Interviewer: What chemical problem does this site pose?

Designer: A binder has to cover hydrophobic side chains on a set of strands while accommodating an acidic loop beside them. The target is a DUF3786 domain-containing protein from unclassified Candidatus Omnitrophota, and the binder is a nanobody. All structures and binding outcomes here are computed, and none has been measured.

Interviewer: The target sequence is: MGYEVALKKAWDTVQDAGIKQQYIKFLNDEYEIDYAEKNIISMSCNAPAKDFYKLLLLHYIANENKVLRLRRDEWISFKDMDGGEAYFPAFEKRAIGPILRKYGNNPAGIFERIKSFNAEKIGTGTAAISISAFPKIKVAVILWAKDDEFSADCNMLFNPEIKDILPTEDTAVLGGIIASLL

The starting nanobody, numbered sequentially rather than by an antibody scheme, is: QVQLVESGGGLVQPGGSLRLSCAASGFPDGEYAEYDMGWFRQAPGQGLEAVAAITGELGVKYYADSVKGRFTISRDNSKNTLYLQMNSLRAEDTAVYYCAAQRTGRRLRASLVDYWGQGTLVTVSS

Computed backbone of the complex, before any changes:
């Protein structure tokens, strides 16, 4: 998929807003934003970010200032996003399905991935973690073991402020990135 | 010593609304939030049916297909309460509704419920 038009719009939005933020944390890495060259560089591998990472990061920095503080103890599902019901089959295939295939028979295996992320255990489901994807975006991954009444299952949840920061399509991309890295 | 007491049931016309509450008492400080809470119902001549559930720590909500879009579950962990907002009620929603508490770790189901309420009757009739 070509990202040239979307990236141009994203850079224009950030620059028109006067945003000067030079660094942003995303998952287990930090990214340097070069406004002069319109480039975003991974600090961990000293290389340009992939285009869909750049787009996600630019949308985040364009909108995160709309959120002044995070609500405590509140989470929403992907279906709670604008248009989330309609997008859910795609989200399920990109994010939920891969996690469930990998960990459905061994939910506790997800805990071995905590060190690879800015993440922590949370006490719900059979096994669950909370990932600080961005400073103002948290993602919970909850696994439910199979038993005699229910198949194994996986939920992915977001802090409610994500609705003000990322469009629903970007949230699906974020979910897919997390699923690929778990 | 844990007790669950439902309220808010009654008679309502089709299309109407009711809000059920469940007051929990006897939980040690902070322990209510460690329980997944839910509502079950039993219509006359029918088995017990899970209606809606909400997890304690993250507030993950899930619903029976028959009530999705019409019912909303919520909880207030500071007041040890559980709620069920029932909108667009139908005759088939007529049942005794039970509040339930289950230690988190597995999907809510009757065989794993640790504490039950006494039930509150909801009748949907013209």
């Amino acid at each position: 998929m070509g990202y040239e038009v979307a990236l141009k719009k994203a850079w224009d939005t950030v620059q028109d807003a006067g945003i000067k933020q030079q660094y942003i944390k995303f998952l287990n890495d930090e990214y340097e934003i070069d406004y002069a060259e319109k480039n975003i560089i991974s600090m961990s591998c000293n290389a340009p970010a992939k285009d869909f990472y750049k787009l996600l990061l630019l949308h985040y920095i364009a909108n995160e200032n709309k959120v002044l503080r995070l609500r405590r103890d509140e989470w929403i599902s992907f279906k709670d996003m604008d248009g989330g019901e309609a997008y859910f089959p795609a989200f399920e295939k990109r994010a939920i399905g891969p996690i469930l295939r990998k960990y459905g028979n061994n939910p506790a295996g997800i805990f071995e991935r905590i060190k690879s992320f800015n993440a922590e255990k949370i006490g719900t489901g059979t096994a669950a973690i909370s990932i600080s994807a961005f400073p103002k975006i948290k993602v919970a991954v909850i696994l439910w073991a199979k038993d005699d009444e229910f198949s194994a299952d996986c939920n992915m949840l977001f802090n409610p402020e994500i609705k003000d920061i990322l469009p629903t399509e970007d949230t699906a991309v974020l979910g897919g990135i997390i699923a690929s890295l778990l | 010593q844990v007790q669950l007491v439902e309220s808010g049931g009654g008679l309502v016309q089709p299309g109407g609304s009711l809000r059920l509450s469940c007051a929990a008492s006897g939980f040690p400080d902070g322990e209510y939030a460690e329980y997944d809470m839910g509502w079950f119902r039993q219509a006359p001549g029918q088995g017990l049916e899970a209606v809606a559930a909400i997890t304690g720590e993250l507030g993950v909500k899930y619903y029976a297909d028959s009530v999705k879009g019409r019912f909303t579950i919520s909880r207030d962990n500071s007041k040890n309460t559980l709620y069920l907002q029932m909108n667009s009620l139908r005759a088939e929603d007529t049942a005794v509704y039970y509040c339930a508490a289950q230690r988190t770790g597995r999907r809510l189901r009757a065989s794993l419920v640790d504490y039950w309420g006494q039930g509150t009757l909801v009748t949907v009739s013209s």

How do they meet?

Designer: The nanobody's CDR2 loop lies against a largely hydrophobic patch, while CDR3 reaches the acidic residues. This design is our reference until a variant outperforms it.

Interviewer: What does R107Y do in CDR3?

Designer: It scores below the reference. The arginine lies against the target's W144 and F150 and forms a salt bridge with D153. Tyrosine yields no reliable pose, so the lost charge pairing is only an inferred cause.

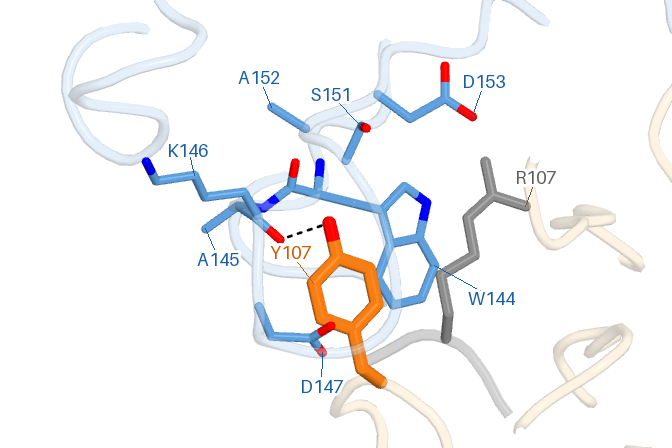
R107Y is shown with the old side chain gray, the new one orange, and target residues, including W144, D147 and D153, blue. Here and below, any dashes link polar atoms that lie close in one sampled model; the description keeps to bonds found in a majority of the models.

Interviewer: And L58Y/R107N/R109E?

Designer: This variant underperforms in silico. In the reference, L58 of CDR2 nestles among the target's W75, I122, T124, I142 and L157, while R109 of CDR3 pairs with its D147 and D148. Glutamate could repel those acids, but with R107 also gone and the pose uncertain, no single mutation takes the blame.

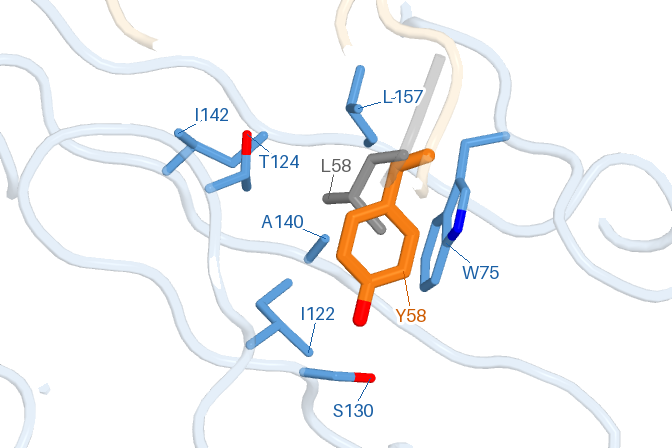
L58Y is overlaid on the reference pose near target residues W75, I122, I142 and L157.

Interviewer: How about E57L/T104L/R109F?

Designer: The calculation disfavors it and cannot place it with confidence. E57 in CDR2 normally hydrogen-bonds to the backbone of the target's G123, and T104 in CDR3 grazes the same loop. The replacements are all nonpolar, and phenylalanine cannot make R109's salt bridges, but their effects cannot be separated.

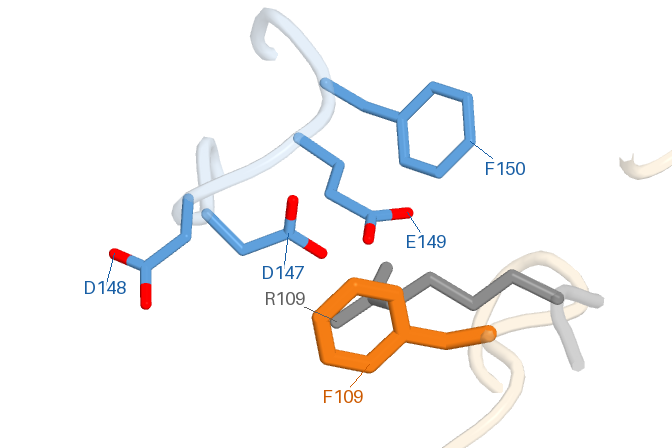
R109F appears beside target residues D147, D148, E149 and F150.

Interviewer: What happens with T55N/R106I/S111D?

Designer: It scores about level with the reference and is not kept. In CDR2, N55 loses threonine's packing against the target's W144. In CDR3, I106 brushes W144 but no longer D147, and position 111 still makes no lasting contact.

The pose also shifts. The binder's A50, V60 and Y62 gain packing against the target's E149, N155 and F150, respectively, while E57 and G105 lose their hydrogen bonds and L58 leaves the target's I122. These gains and losses may cancel.

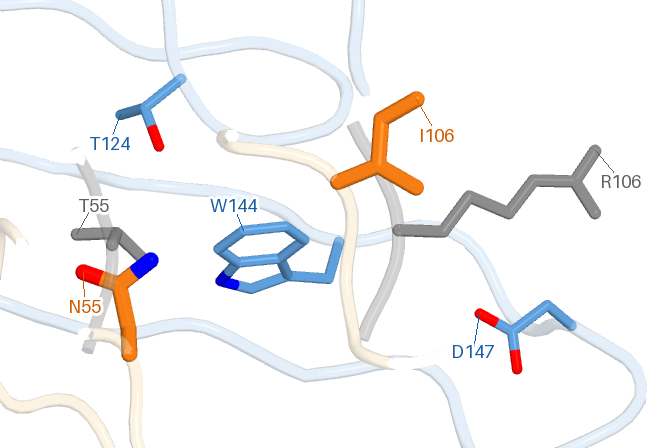
T55N and R106I are drawn with target residues T124, W144 and D147.

Interviewer: And R107L alone?

Designer: It underperforms in silico, with no dependable pose. Leucine could in principle rest against the target's W144 and F150, but it cannot pair with D153, which suggests that hydrophobic contact is insufficient here.

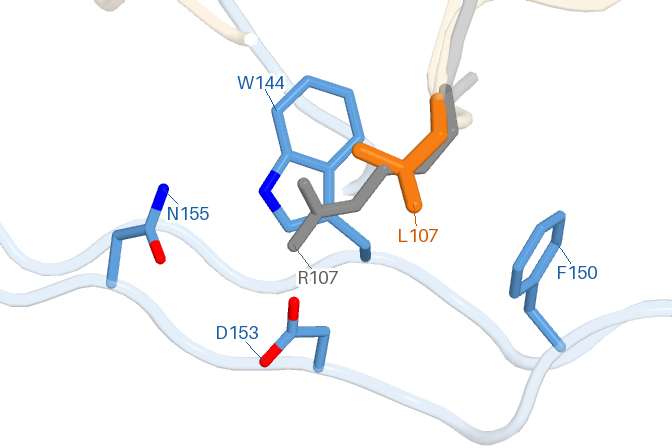
R107L is shown among target residues W144, F150, D153 and N155.

Interviewer: How does L58F fare?

Designer: It scores below the reference. Leucine's patch, around the target's W75, I142 and L157, may suit a compact aliphatic group better than a broad, rigid ring. The variant's placement is too uncertain to confirm that.

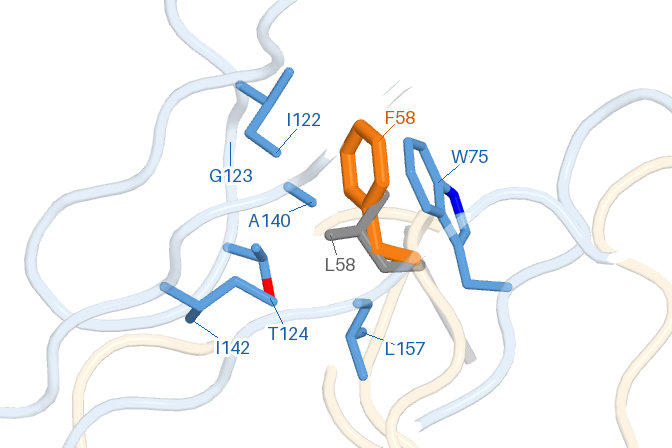
L58F appears with target residues including W75, I122, I142 and L157.

Interviewer: What about G105W in CDR3?

Designer: The calculation disfavors it. The glycine's backbone hydrogen-bonds to the target's T126, and a bulky indole might obstruct that close approach, though no clear binding mode emerges.

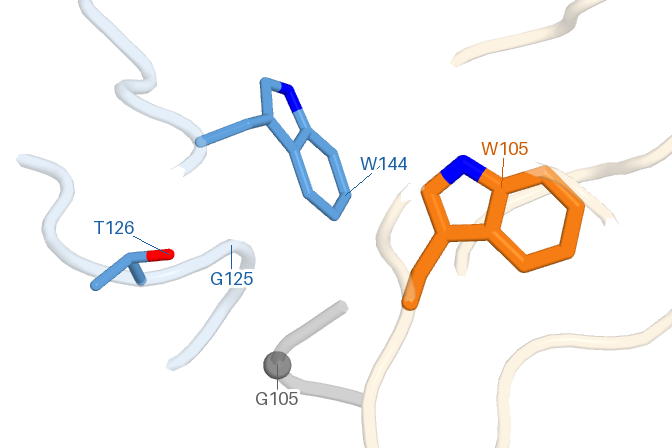
G105W is laid onto the reference pose beside target residues G125, T126 and W144.

Interviewer: And T55I?

Designer: It underperforms in silico. Threonine rests against the target's W144, and isoleucine keeps its branching while replacing the hydroxyl with a larger, nonpolar group. Without a trustworthy pose, the contacts do not explain the drop.

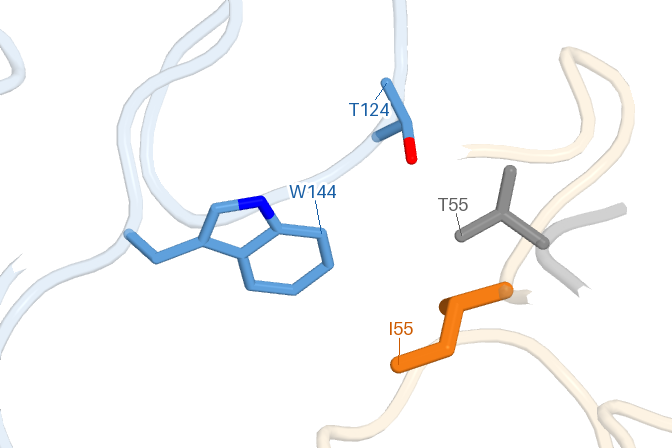
T55I is drawn next to target residues T124 and W144.

Interviewer: What does G105Q give?

Designer: It scores below the reference, and its position on the target is unresolved. Glutamine is slimmer and more polar than tryptophan, so the shared problem may be losing glycine's small size or backbone freedom near the target's T126.

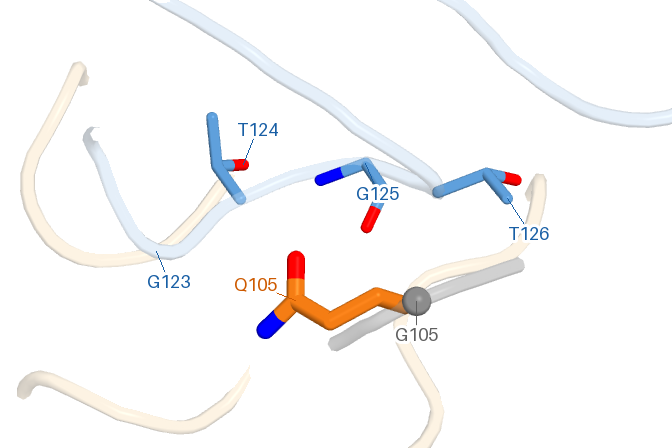
G105Q is superimposed on the reference pose alongside target residues G123 to T126.

Interviewer: How about E57L/L58W/R107V?

Designer: It is disfavored by the calculation, with no convincing pose. It removes the side chains that bond to the target's G123 and D153, and puts a large ring where leucine meets the hydrophobic patch. Any of these could contribute.

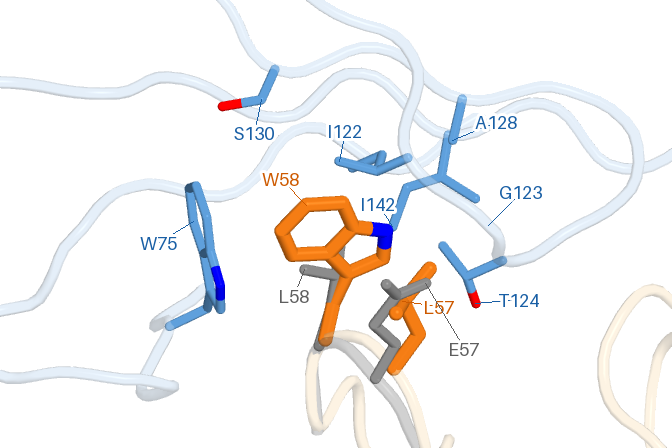
L58W and E57L are overlaid on the reference pose near target residues W75, I122, G123 and I142.

Interviewer: And D36F/V60T/R107F?

Designer: This one underperforms in silico. In the reference, D36 of CDR1 only skims the target's W144, and V60 of CDR2 leans on its L157. Losing the salt bridge at binder position 107 would fit the earlier results, but the geometry is uncertain and the other mutations may matter too.

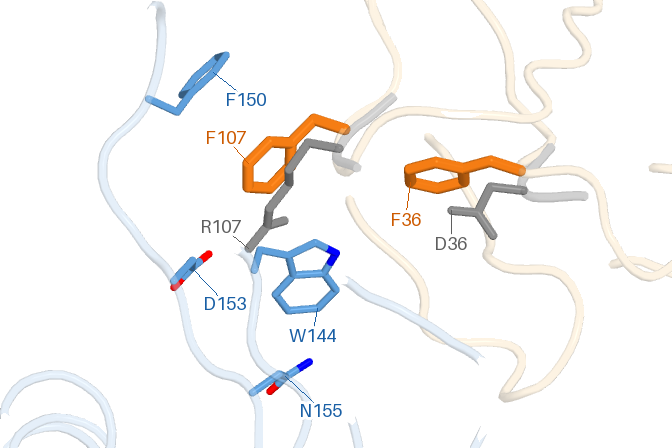
R107F and D36F are shown with target residues W144, F150, D153 and N155.

Interviewer: What does E57R do?

Designer: It scores far above the reference and takes its place. Arginine keeps the packing and backbone hydrogen bond at the target's G123 and adds packing against I122 and T124. Elsewhere, the binder's V60 reaches N155, and its T104 settles against T124 and hydrogen-bonds to the G125 backbone. No salt bridge appears at position 57, so the gain may reflect fuller packing or the removal of a negative charge.

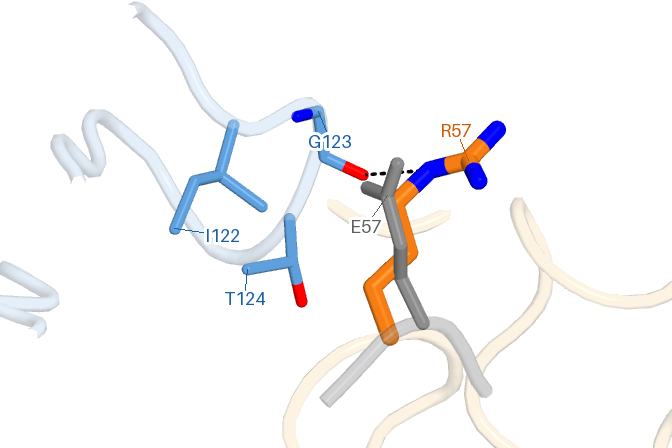
E57R appears beside target residues I122, G123 and T124.

Interviewer: From there, what about R57I/Y62W/R107K?

Designer: It outperforms the E57R design in silico, and all three mutations pass into the new reference. I57 keeps the packing against the target's I122 and T124 but gives up G123. In CDR2, W62 has no stable contact, whereas tyrosine hydrogen-bonds to the target's W144 and N155. K107 preserves the aromatic contacts and the D153 salt bridge.

Nearby, the binder's T104 gains a hydrogen bond to T124, G105 switches its backbone pairing from G125 to T126, and R109 loses packing against E149. No mutation can be credited alone.

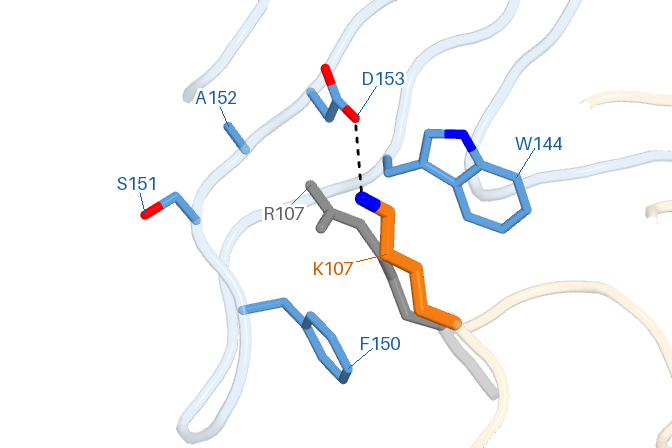
R107K is drawn among target residues including W144, F150 and D153.

Interviewer: How does D36Y fare?

Designer: It scores far below the reference. Aspartate makes only glancing contact with the target's T124 and W144, and the variant has no credible pose. Tyrosine might crowd the interface or disturb the binder's loops, but such light contacts do not explain so large a fall.

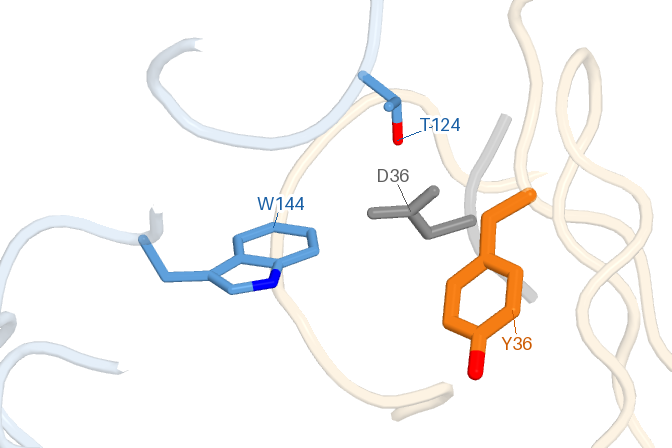
D36Y is shown near target residues T124 and W144.

Interviewer: And L58I?

Designer: The calculation disfavors it. Isoleucine still meets the target's W75, I122, I142 and L157 but loses T124 and A140, and the binder's T104 loses its hydrogen bond to T124. Since the two side chains are isomers, shape is the likely cause: branching nearer the backbone seems to fill the patch less well.

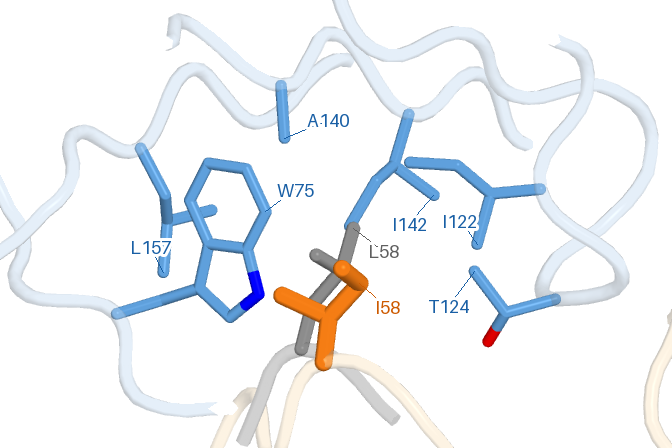
L58I appears among target residues W75, I122, T124, A140, I142 and L157.

Interviewer: What happens with K107E?

Designer: It underperforms in silico by a wide margin and cannot be reliably positioned. Lysine pairs with the target's D153, so glutamate probably turns an attraction into a repulsion.

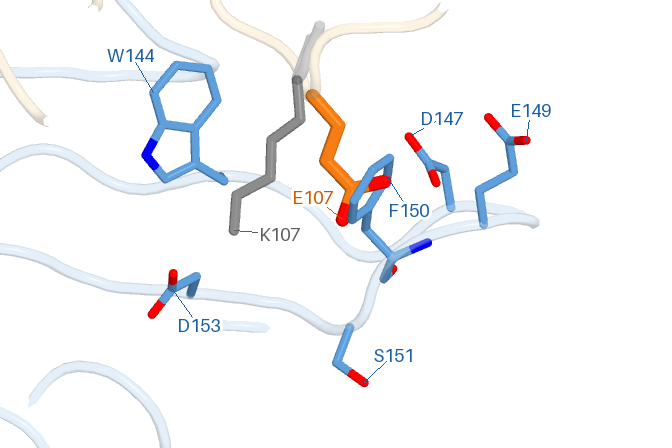
K107E is laid onto the reference pose near target residues W144, D147, E149, F150 and D153.

Interviewer: Which design ranks highest overall?

Designer: The one carrying E57I/Y62W/R107K relative to the start. It scores far above the starting design, and its predicted interface is moderately confident.

Its sequence is: QVQLVESGGGLVQPGGSLRLSCAASGFPDGEYAEYDMGWFRQAPGQGLEAVAAITGILGVKWYADSVKGRFTISRDNSKNTLYLQMNSLRAEDTAVYYCAAQRTGRKLRASLVDYWGQGTLVTVSS

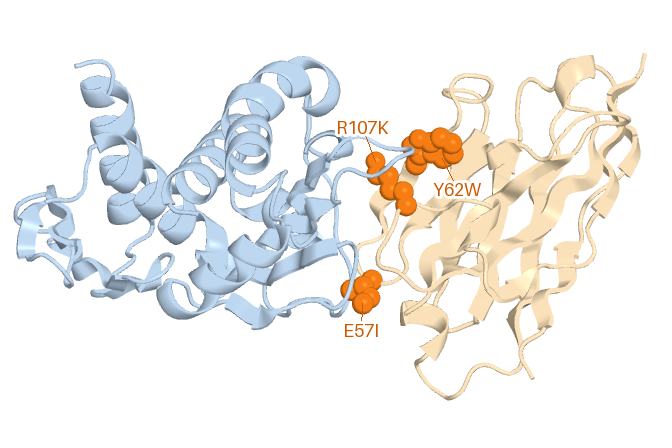
The whole complex shows the target in pale blue and the binder in pale orange, with orange spheres for side chains that differ from the start.

Interviewer: So what does this target want from a binder?

Designer: In CDR2, the predictions favor leucine at 58 for the hydrophobic patch, over either phenylalanine or isoleucine. At 57 they favor a side chain that lies against the target's I122 and T124, as arginine and isoleucine do. The binder's T55 and V60 add packing against W144 and L157, respectively.

In CDR3, they favor lysine or arginine at 107, whose long chain can lie along the target's W144 and F150 while its charged tip pairs with D153. The binder's T104 and G105 supply hydrogen bonds to the target's T124 to T126 stretch. R109 pairs with the acidic loop from D147 to E149, although no variant isolates its contribution.

The predictions argue against neutral or acidic residues at binder position 107, large side chains at 105, isoleucine at 55 and tyrosine at 36. Adding hydrophobic bulk is not enough: this site appears to favor a close aliphatic fit on the patch and positive charge beside the acids.